Substitutions in a nanobody against the DRBM domain of ribonuclease 3

The target is the DRBM domain of ribonuclease 3 from Phocaeicola vulgatus: NFKSKLIEWSQKNRFEVTFELITQSHDQGYNPTFESEVLVEGISGGKGTGYSKKESQQMAARVALGKIKN

The starting binder is a nanobody (VHH) of 124 residues: EVQLVESGGGLVQPGGSLRLSCAASGFTVSSYIMSWVRQAPGKGLEWIGRISLKGNDLYNPSLESLVTISRDNSKNTLYLQMNSLRAEDTATYYCARSKENLYSVGYFYYMDVWGQGTTVTVSS

In silico complex, binder last:
């Protein structure tokens, strides 16, 4: 679970993480799509899309997790 | 010109307290992860802790009961409060700015601006 992993990282490192819904579209074949952004300390950590708000947040979190340095 | 200047070091008796300052110029401290690091004589660098953009502090677990990092954005200055000082806390203390703002916590490689340091001696 990418969202949970990012939140665990943020709690360990005491960083503020928030998620924002950017868009919700109903125009693509009757299935809604969602785009979310994750903000780390107020700075974009990544964006993601999905067929649910939860899925879009998971994809945004995956992008942010990919930036974490060893 | 980007610069960090530490001050407040000196001689202190065991059990004493001391507050170090780190004045920044040429950039805004709240826009970067800012760290305190120390180097004891004959030893390597030891990360003390850092303060995040939003003001959240994080510490080396071995030191967290002894130190507090704070920031005064109106003075563009960081502070390191040290309490219950011991002989092993004798070191040169540095503040440093991280080149990578968020994702490189505690890695000296990513610290791109360093002060010259201020020396703390804990001795009877």
């Amino acid at each position: 679970n990418f969202k949970s992993k990012l939140i665990e990282w943020s709690q360990k490192n005491r960083f503020e993480v928030t998620f924002e819904l950017i868009t919700q579209s109903h125009d693509q074949g009757y299935n809604p799509t969602f785009e979310s952004e994750v903000l780390v300390e107020g700075i974009s950590g990544g964006k993601g899309t999905g067929y649910s708000k939860k899925e879009s947040q998971q994809m945004a979190a995956r992008v942010a997790l990919g930036k974490i340095k060893n | 010109e980007v610069q960090l200047v530490e001050s407040g070091g000196g001689l202190v008796q065991p059990g004493g307290s001391l507050r170090l300052s780190c004045a920044a110029s040429g950039f805004t401290v709240s826009s970067y992860i800012m760290s305190w690091v120390r180097q004891a004589p004959g030893k390597g660098l030891e990360w003390i802790g850092r303060i995040s953009l939003k003001g959240n502090d994080l510490y080396n677990p071995s030191l967290e009961s002894l130190v507090t990092i704070s920031r005064d954005n109106s003075k563009n200055t960081l502070y390191l409060q040290m309490n219950s000082l011991r002989a092993e806390d004798t070191a040169t203390y540095y503040c440093a700015r991280s080149k990578e703002n968020l994702y490189s916590v505690g890695y000296f490689y990513y610290m791109d601006v360093w002060g010259q340091g201020t020396t703390v001696t804990v001795s009877s």

All structures and binding effects described here are computed predictions, not measurements. Residues are numbered sequentially along each chain, not by an antibody scheme.

The site has two adjoining parts. In one, the binder's CDR2 meets the target's Asn13 to Glu16, Glu41 and Ile43. Binder Ile33, from CDR1, joins Arg50 and Ser52 around target Phe15, while the Ser52 side chain and the backbone of Leu53 and Lys54 hydrogen-bond to target Glu41. In the other part, Tyr103 of CDR3 lies against the target's Trp9, Val40, Lys67 and Ile68 and pairs its backbone with that of Lys69. Each mutant is made from and compared with the parent, meaning the best design so far.

The first mutant combines D57E and L102Y, and predicted affinity falls. In the parent, binder Asp57 only grazes target Arg14, whereas Leu102 rests against target Val40, Glu41 and Ile43. A tyrosine ring may fit poorly there, but the mutant cannot be placed reliably on the target, and either substitution could be responsible.

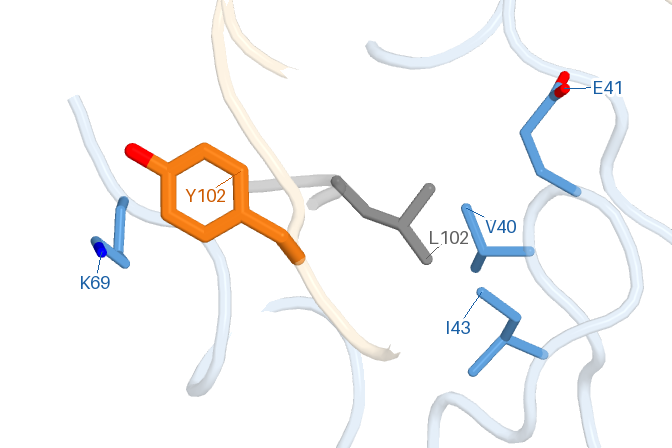
L102Y is shown near target Val40, Glu41, Ile43 and Lys69, with the old side chain gray, the new one orange and the target's residues blue. Only one of the repeated predictions is pictured each time, with dashes for its possible hydrogen bonds; only those that persist from model to model count as bonds in the text.

S52K with E100Q is expected to reduce affinity. Binder Glu100 has no consistent target partner, but the small Ser52 touches target Phe15 and hydrogen-bonds to Glu41. Lysine complements glutamate in charge, yet it may be too long for this space. The mutant's binding geometry is too uncertain to confirm that.

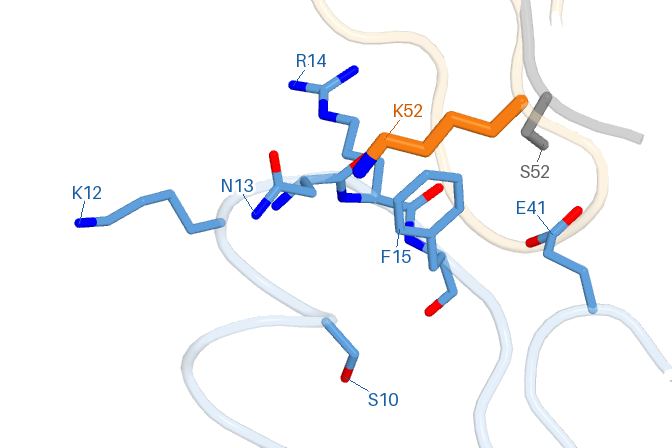
S52K, with the mutant laid onto the parent's pose, is shown among target residues including Asn13, Arg14, Phe15 and Glu41.

With D57N, Y107D and Y110P together, predicted affinity rises. Binder Asn57 grazes target Arg14 as aspartate did, residue 107 has no stable contact before or after, and Pro110 gives up a faint touch on target Lys69. The gains appear elsewhere: binder Asn56 hydrogen-bonds to target Glu41, and binder Val105 meets target Trp9 and Asn13. The loops may settle differently, though no single substitution can be credited. This mutant becomes the parent.

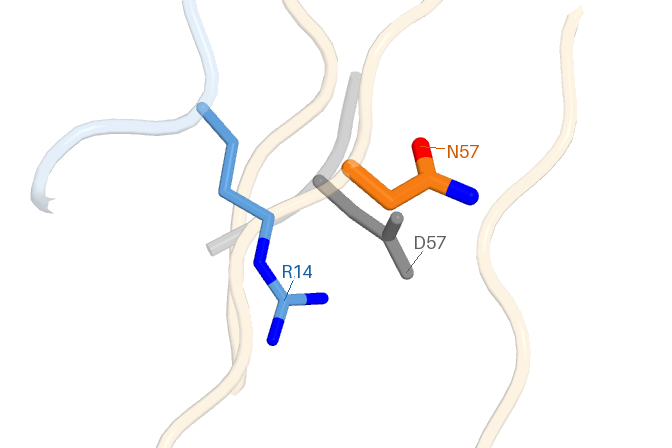
D57N is shown beside target Arg14.

L58F alone lowers predicted affinity sharply. Binder Leu58 lies against target Asn13 and Arg14, and with phenylalanine no dependable complex emerges. Both side chains are hydrophobic, so the likely problem is shape: a broad, rigid ring may not fit where leucine does.

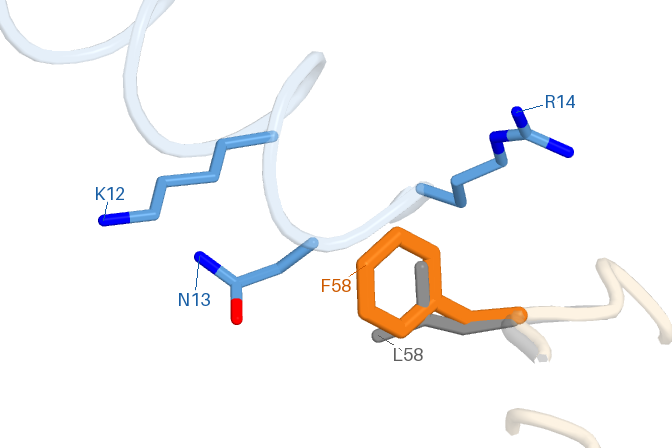
L58F, with the mutant laid onto the parent's pose, is shown near target Lys12, Asn13 and Arg14.

The pair L102V and P110Y is expected to enhance affinity. In the parent, binder Leu102 contacts target Phe15, Val40 and Glu41; the smaller valine meets Lys69 instead, as does the restored Tyr110. The long hydrocarbon stem of a lysine can suit such partners. Binder Arg50 also gains a hydrogen bond to the target's Arg14 backbone and Leu53 settles against Glu41, although the Asn56 bond to Glu41 and the Val105 contact with Trp9 are lost. Both substitutions are carried forward, their separate effects unknown.

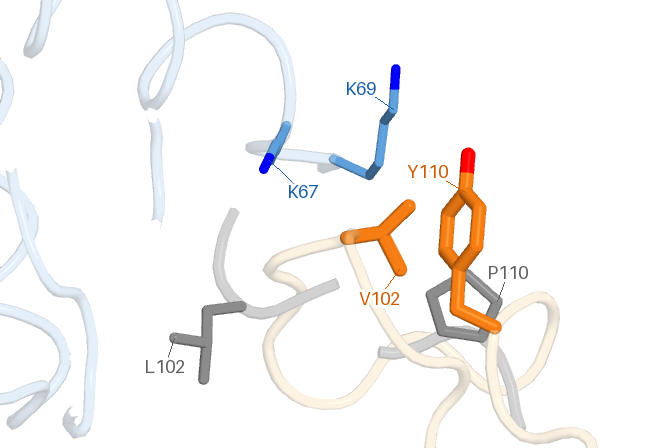
L102V and P110Y are shown near target Lys67 and Lys69, with the old binder laid onto the new pose.

Combining I33E and L53V brings a large fall in predicted affinity. Binder Glu33 scarcely reaches target Phe15, which isoleucine covered. Val53 keeps the backbone hydrogen bond to target Glu41 but loses leucine's packing against Glu41 and Ile43. Each substitution plausibly costs nonpolar contact, one by adding charge and the other by shortening the side chain.

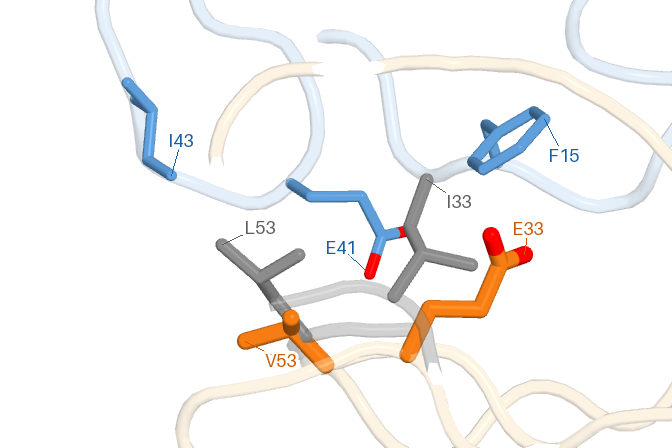
L53V and I33E are shown with target Phe15, Glu41 and Ile43.

The triple mutant R50H, L58T and N101T is expected to reduce affinity greatly. In the parent, binder Arg50 hydrogen-bonds to the backbone of target Asn13 and Arg14 and lies against Phe15, Leu58 contacts the same Asn13 and Arg14, and Asn101 only brushes Lys67. The mutant has no trustworthy placement. Histidine and threonine are shorter than the residues they replace at 50 and 58, so lost reach is a reasonable guess.

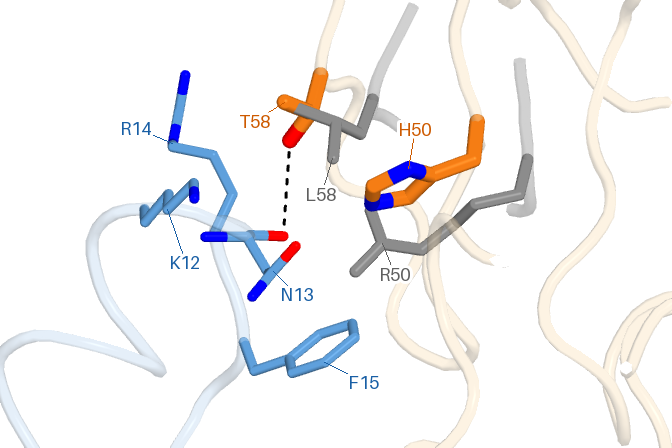
L58T and R50H are shown with target Lys12, Asn13, Arg14 and Phe15.

With Y103R, predicted affinity falls steeply. Binder Tyr103 sits among target Trp9, Val40, Lys67 and Ile68, and its backbone pairs with those of Lys67 and Lys69. The arginine mutant's contacts cannot be assigned reliably, but a flexible, charged side chain is probably a poor replacement for a ring on this largely nonpolar patch.

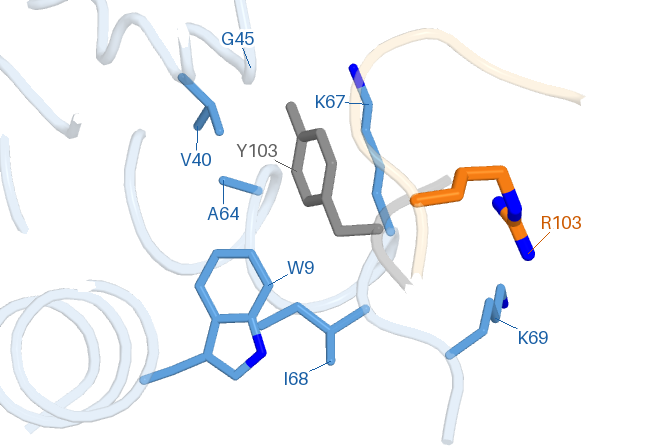
Y103R, with the mutant laid onto the parent's pose, is shown among target residues including Trp9, Val40, Lys67 and Ile68.

L53P produces a large rise in predicted affinity. Proline has no backbone NH, and binder residue 53 loses its hydrogen bond to target Glu41, but the ring preserves the packing against Glu41 and Ile43. Meanwhile binder Asn56 trades its contact with target Arg14 for a hydrogen bond to Glu41. Proline restricts backbone motion and may hold CDR2 in a shape that suits the site, which could outweigh the lost bond. This mutant is the new parent.

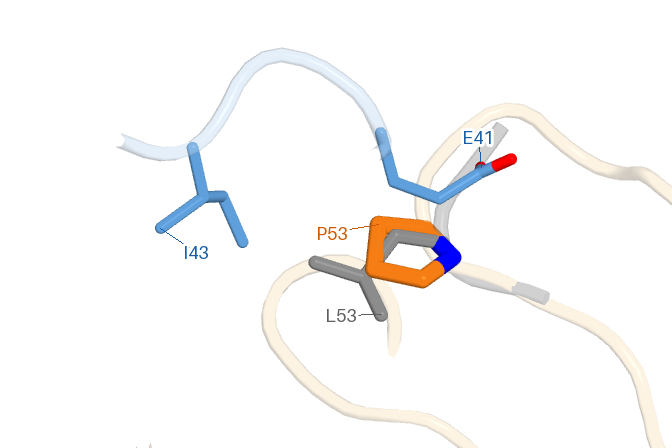
L53P is shown beside target Glu41 and Ile43.

Together, P53K, G55R and D107Q are expected to reduce affinity markedly. Binder Lys53 regains the backbone bond to target Glu41 but loses proline's packing against Glu41 and Ile43. Arg55 finds no lasting partner where glycine skimmed Glu41, Gln107 stays at the fringe of target Asn70, and binder Tyr103 loses a contact that the parent makes with target Ala64. Packing at 53 seems to matter more than the backbone bond, though the other substitutions may contribute.

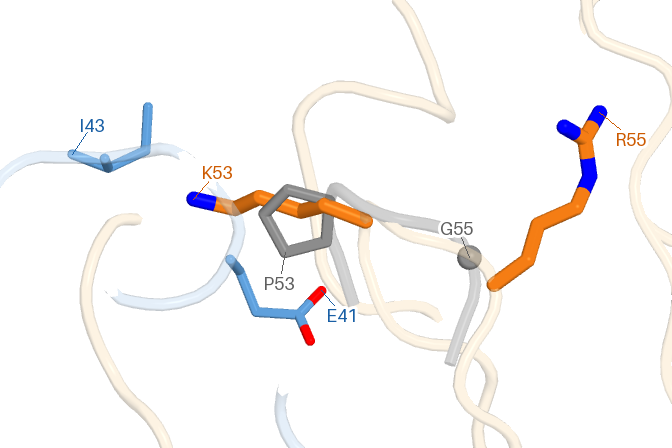
P53K and G55R are shown with target Glu41 and Ile43.

When S31F accompanies R50F, predicted affinity drops far below the parent's. Binder residue 31 remains marginal to target Ile43. Phe50 still contacts target Phe15, but its side chain cannot donate arginine's hydrogen bonds to the Asn13 and Arg14 backbone. Their loss is the likeliest cause, suggesting that packing alone is not enough at position 50.

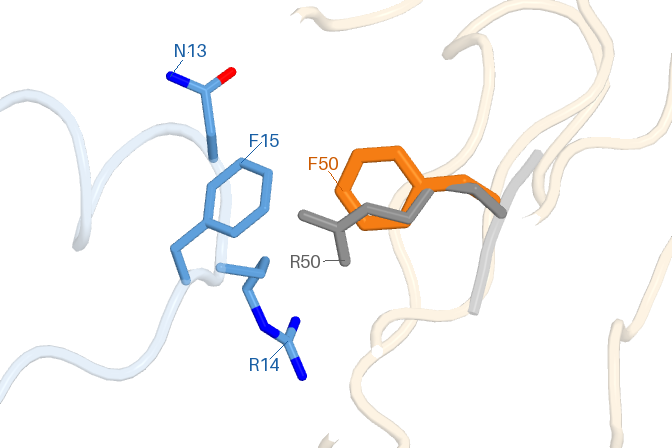
R50F is shown with target Asn13, Arg14 and Phe15.

N101G with Y103F is expected to reduce affinity substantially. Without the hydroxyl, binder residue 103 keeps target Trp9, Val40 and Lys67 as neighbors but exchanges Ala64 and Ile68 for Ile43 and Gly45. Its backbone bond to Lys69 survives, while that to Lys67 does not. Binder Gly101 only skims the target, and Val105 gains contact with target Phe15. The ring appears to shift, which could reflect the missing hydroxyl, a loop loosened by glycine, or both.

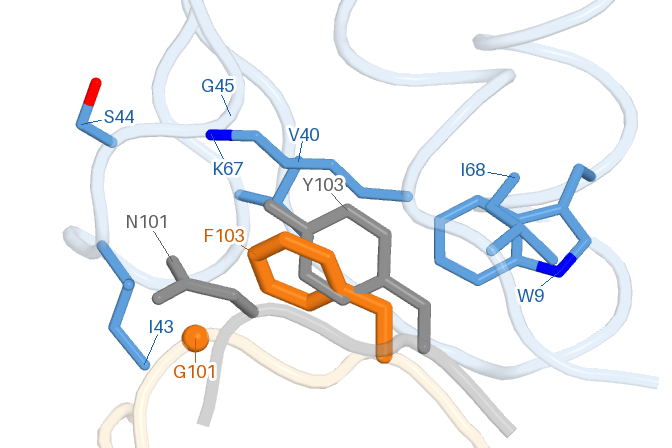
Y103F and N101G are shown among target residues including Trp9, Val40, Ile43, Gly45, Lys67 and Ile68.

For N57Y plus Y103I, the fall in predicted affinity is large. Binder residue 57 hydrogen-bonds to target Arg14 through its backbone in parent and mutant alike. Ile103 still touches target Trp9, Val40 and Ile68, but loses Ala64 and Lys67, including the backbone bond to the latter. A branched aliphatic side chain apparently cannot span the patch as tyrosine does.

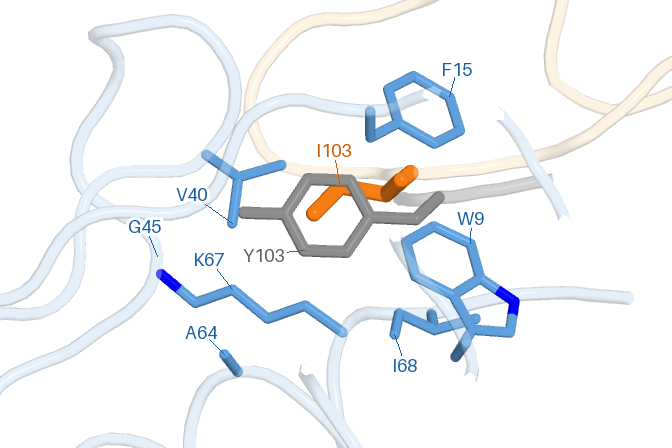
Y103I is shown among target residues including Trp9, Val40, Ala64, Lys67 and Ile68.

R50G by itself is expected to reduce affinity severely. Glycine removes the binder side chain that bonds to the backbone of target Asn13 and Arg14 and leans on Phe15, and the complex is no longer modelled with confidence. Because nothing else is substituted, this mutant isolates the importance of Arg50.

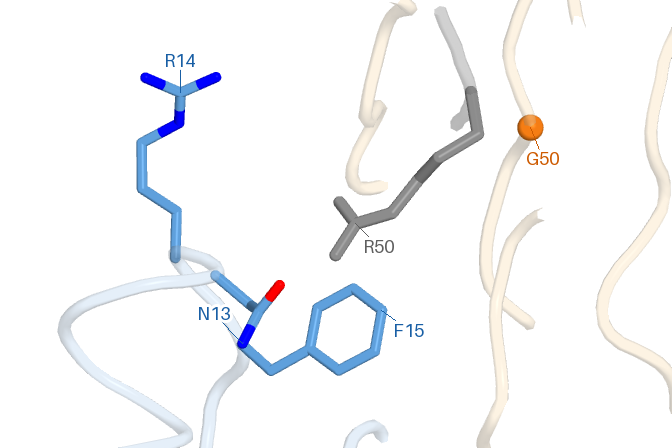
R50G is shown with target Asn13, Arg14 and Phe15.

S31M leaves predicted affinity essentially unchanged. Methionine reaches target Ile43, which binder Ser31 only grazes, but an added contact need not bring a net gain. Ordering a flexible side chain may cost as much as the contact returns. The parent keeps serine.

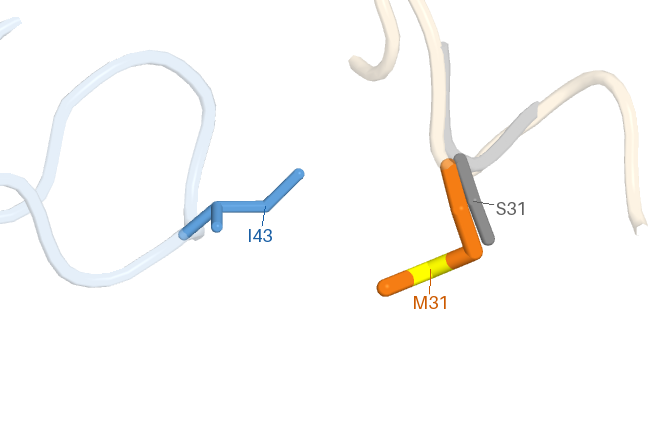
S31M is shown beside target Ile43.

With S31I, predicted affinity holds about level. Binder Ile31 makes only glancing contact with target Ile43, as serine does, which suggests a tolerant position at the rim of the interface. The parent is retained.

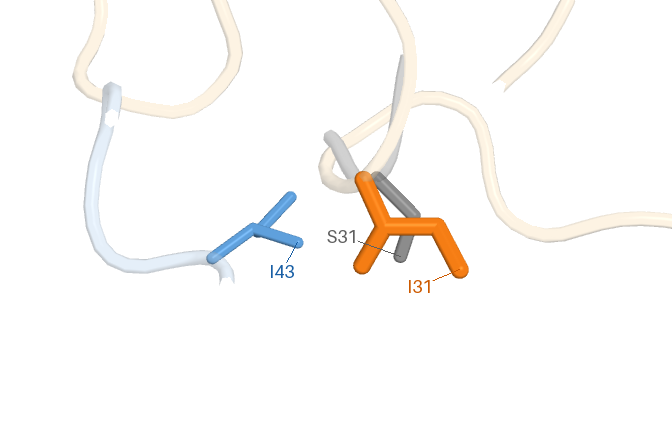
S31I is shown beside target Ile43.

S52R and Y103V together cause a steep fall in predicted affinity. In the parent, binder Ser52 fits against target Glu41 and hydrogen-bonds to it, while Tyr103 fills the patch around target Trp9 and Val40. No reliable arrangement is found for the mutant. Arginine may crowd the first position, and valine may underfill the second.

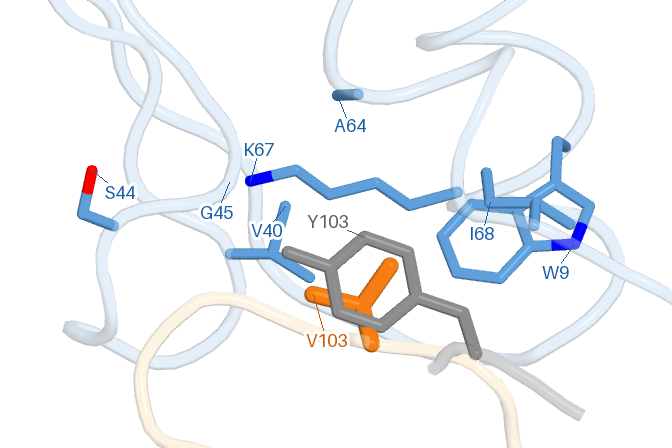
Y103V is shown among target residues including Trp9, Val40, Ala64, Lys67 and Ile68.

S104W is expected to reduce affinity strongly. Binder Ser104 touches target Lys69, and tryptophan extends that contact to Ile68 and Asn70. Its neighbors lose ground, however: binder Val102 leaves Lys69, and Tyr103 loses both its Ala64 contact and its backbone bond to Lys67. Binder Ser52 gains contact with target Phe15, but the bulky indole seems to displace more valuable interactions than it adds.

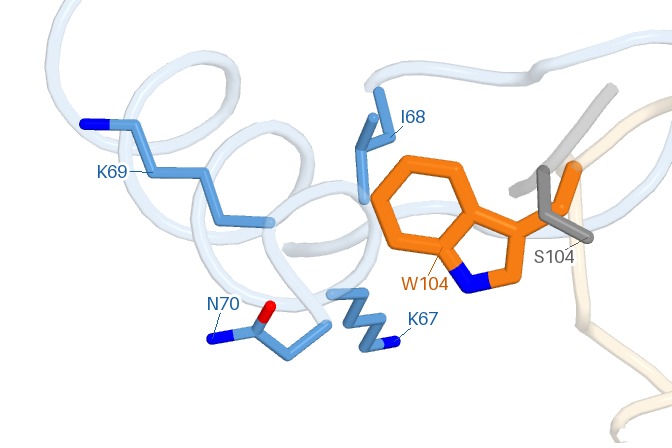
S104W is shown with target Lys67, Ile68, Lys69 and Asn70.

With K54S, Y103F and D107N, predicted affinity falls. Binder Ser54 keeps the contact with target Glu16 and the backbone bond to Glu41, and replaces lysine's packing against Glu41 with a side-chain hydrogen bond. Asn107 closes on target Asn70 and bonds to its backbone, and Val105 gains target Phe15. Phe103 retains its backbone pairing but exchanges target Ala64 for Gly45. Given these gains, the contacts do not clearly explain the result, though the missing tyrosine hydroxyl is one candidate.

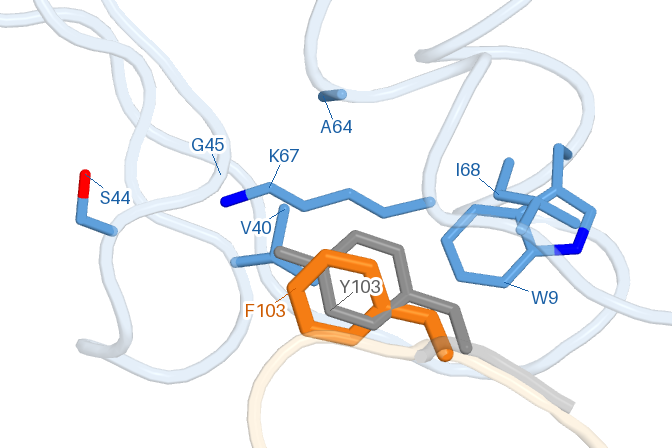
Y103F is shown among target residues including Trp9, Val40, Gly45, Ala64, Lys67 and Ile68.

The best design overall is the parent established by L53P. It differs from the start by L53P, D57N, L102V and Y107D, with position 110 back to tyrosine. Its predicted affinity is far above that of the start, and its interface is modelled with confidence.

Its sequence is: EVQLVESGGGLVQPGGSLRLSCAASGFTVSSYIMSWVRQAPGKGLEWIGRISPKGNNLYNPSLESLVTISRDNSKNTLYLQMNSLRAEDTATYYCARSKENVYSVGDFYYMDVWGQGTTVTVSS

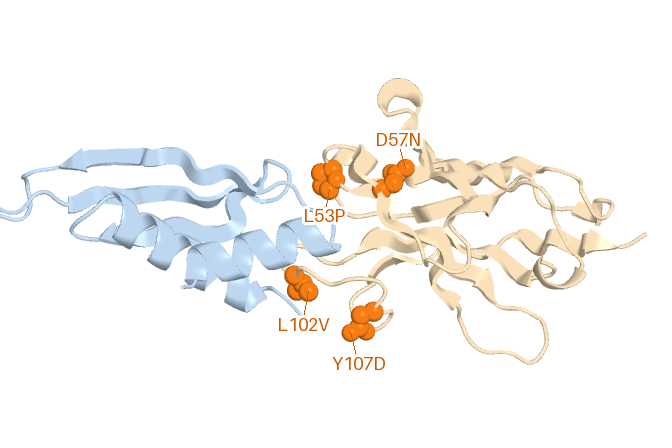
The whole final complex is shown with the target pale blue, the binder pale orange and the side chains that differ from the start as orange spheres.

Against this target, the predictions favor two anchors on the binder. One is arginine at 50, long enough to lie against target Phe15 while hydrogen-bonding to the backbone of Asn13 and Arg14. The other is tyrosine at 103, with its ring across target Trp9, Val40, Ala64, Lys67 and Ile68 and its backbone paired with Lys67 and Lys69. Every mutant that replaces either has lower predicted affinity, although most also carry other substitutions.

Around target Glu41 and Ile43, the predictions favor a compact CDR2, with proline at 53 and hydrogen bonds from Ser52, Asn56 and the Lys54 backbone. Medium-sized aliphatic side chains appear to suit binder position 33, beside target Phe15, and position 58, beside Asn13 and Arg14. The binder's Val102, Ser104 and Tyr110 gather around target Lys69. Asn57 and Asp107 are supported only as part of a combination, and position 31 accepts methionine or isoleucine without benefit. The predictions argue against bulky rings at 58 and 104 and, less directly, against long basic side chains at 52 or 53 and a negative charge at 33. Extra contacts at the rim are not expected to help if they disturb an anchor.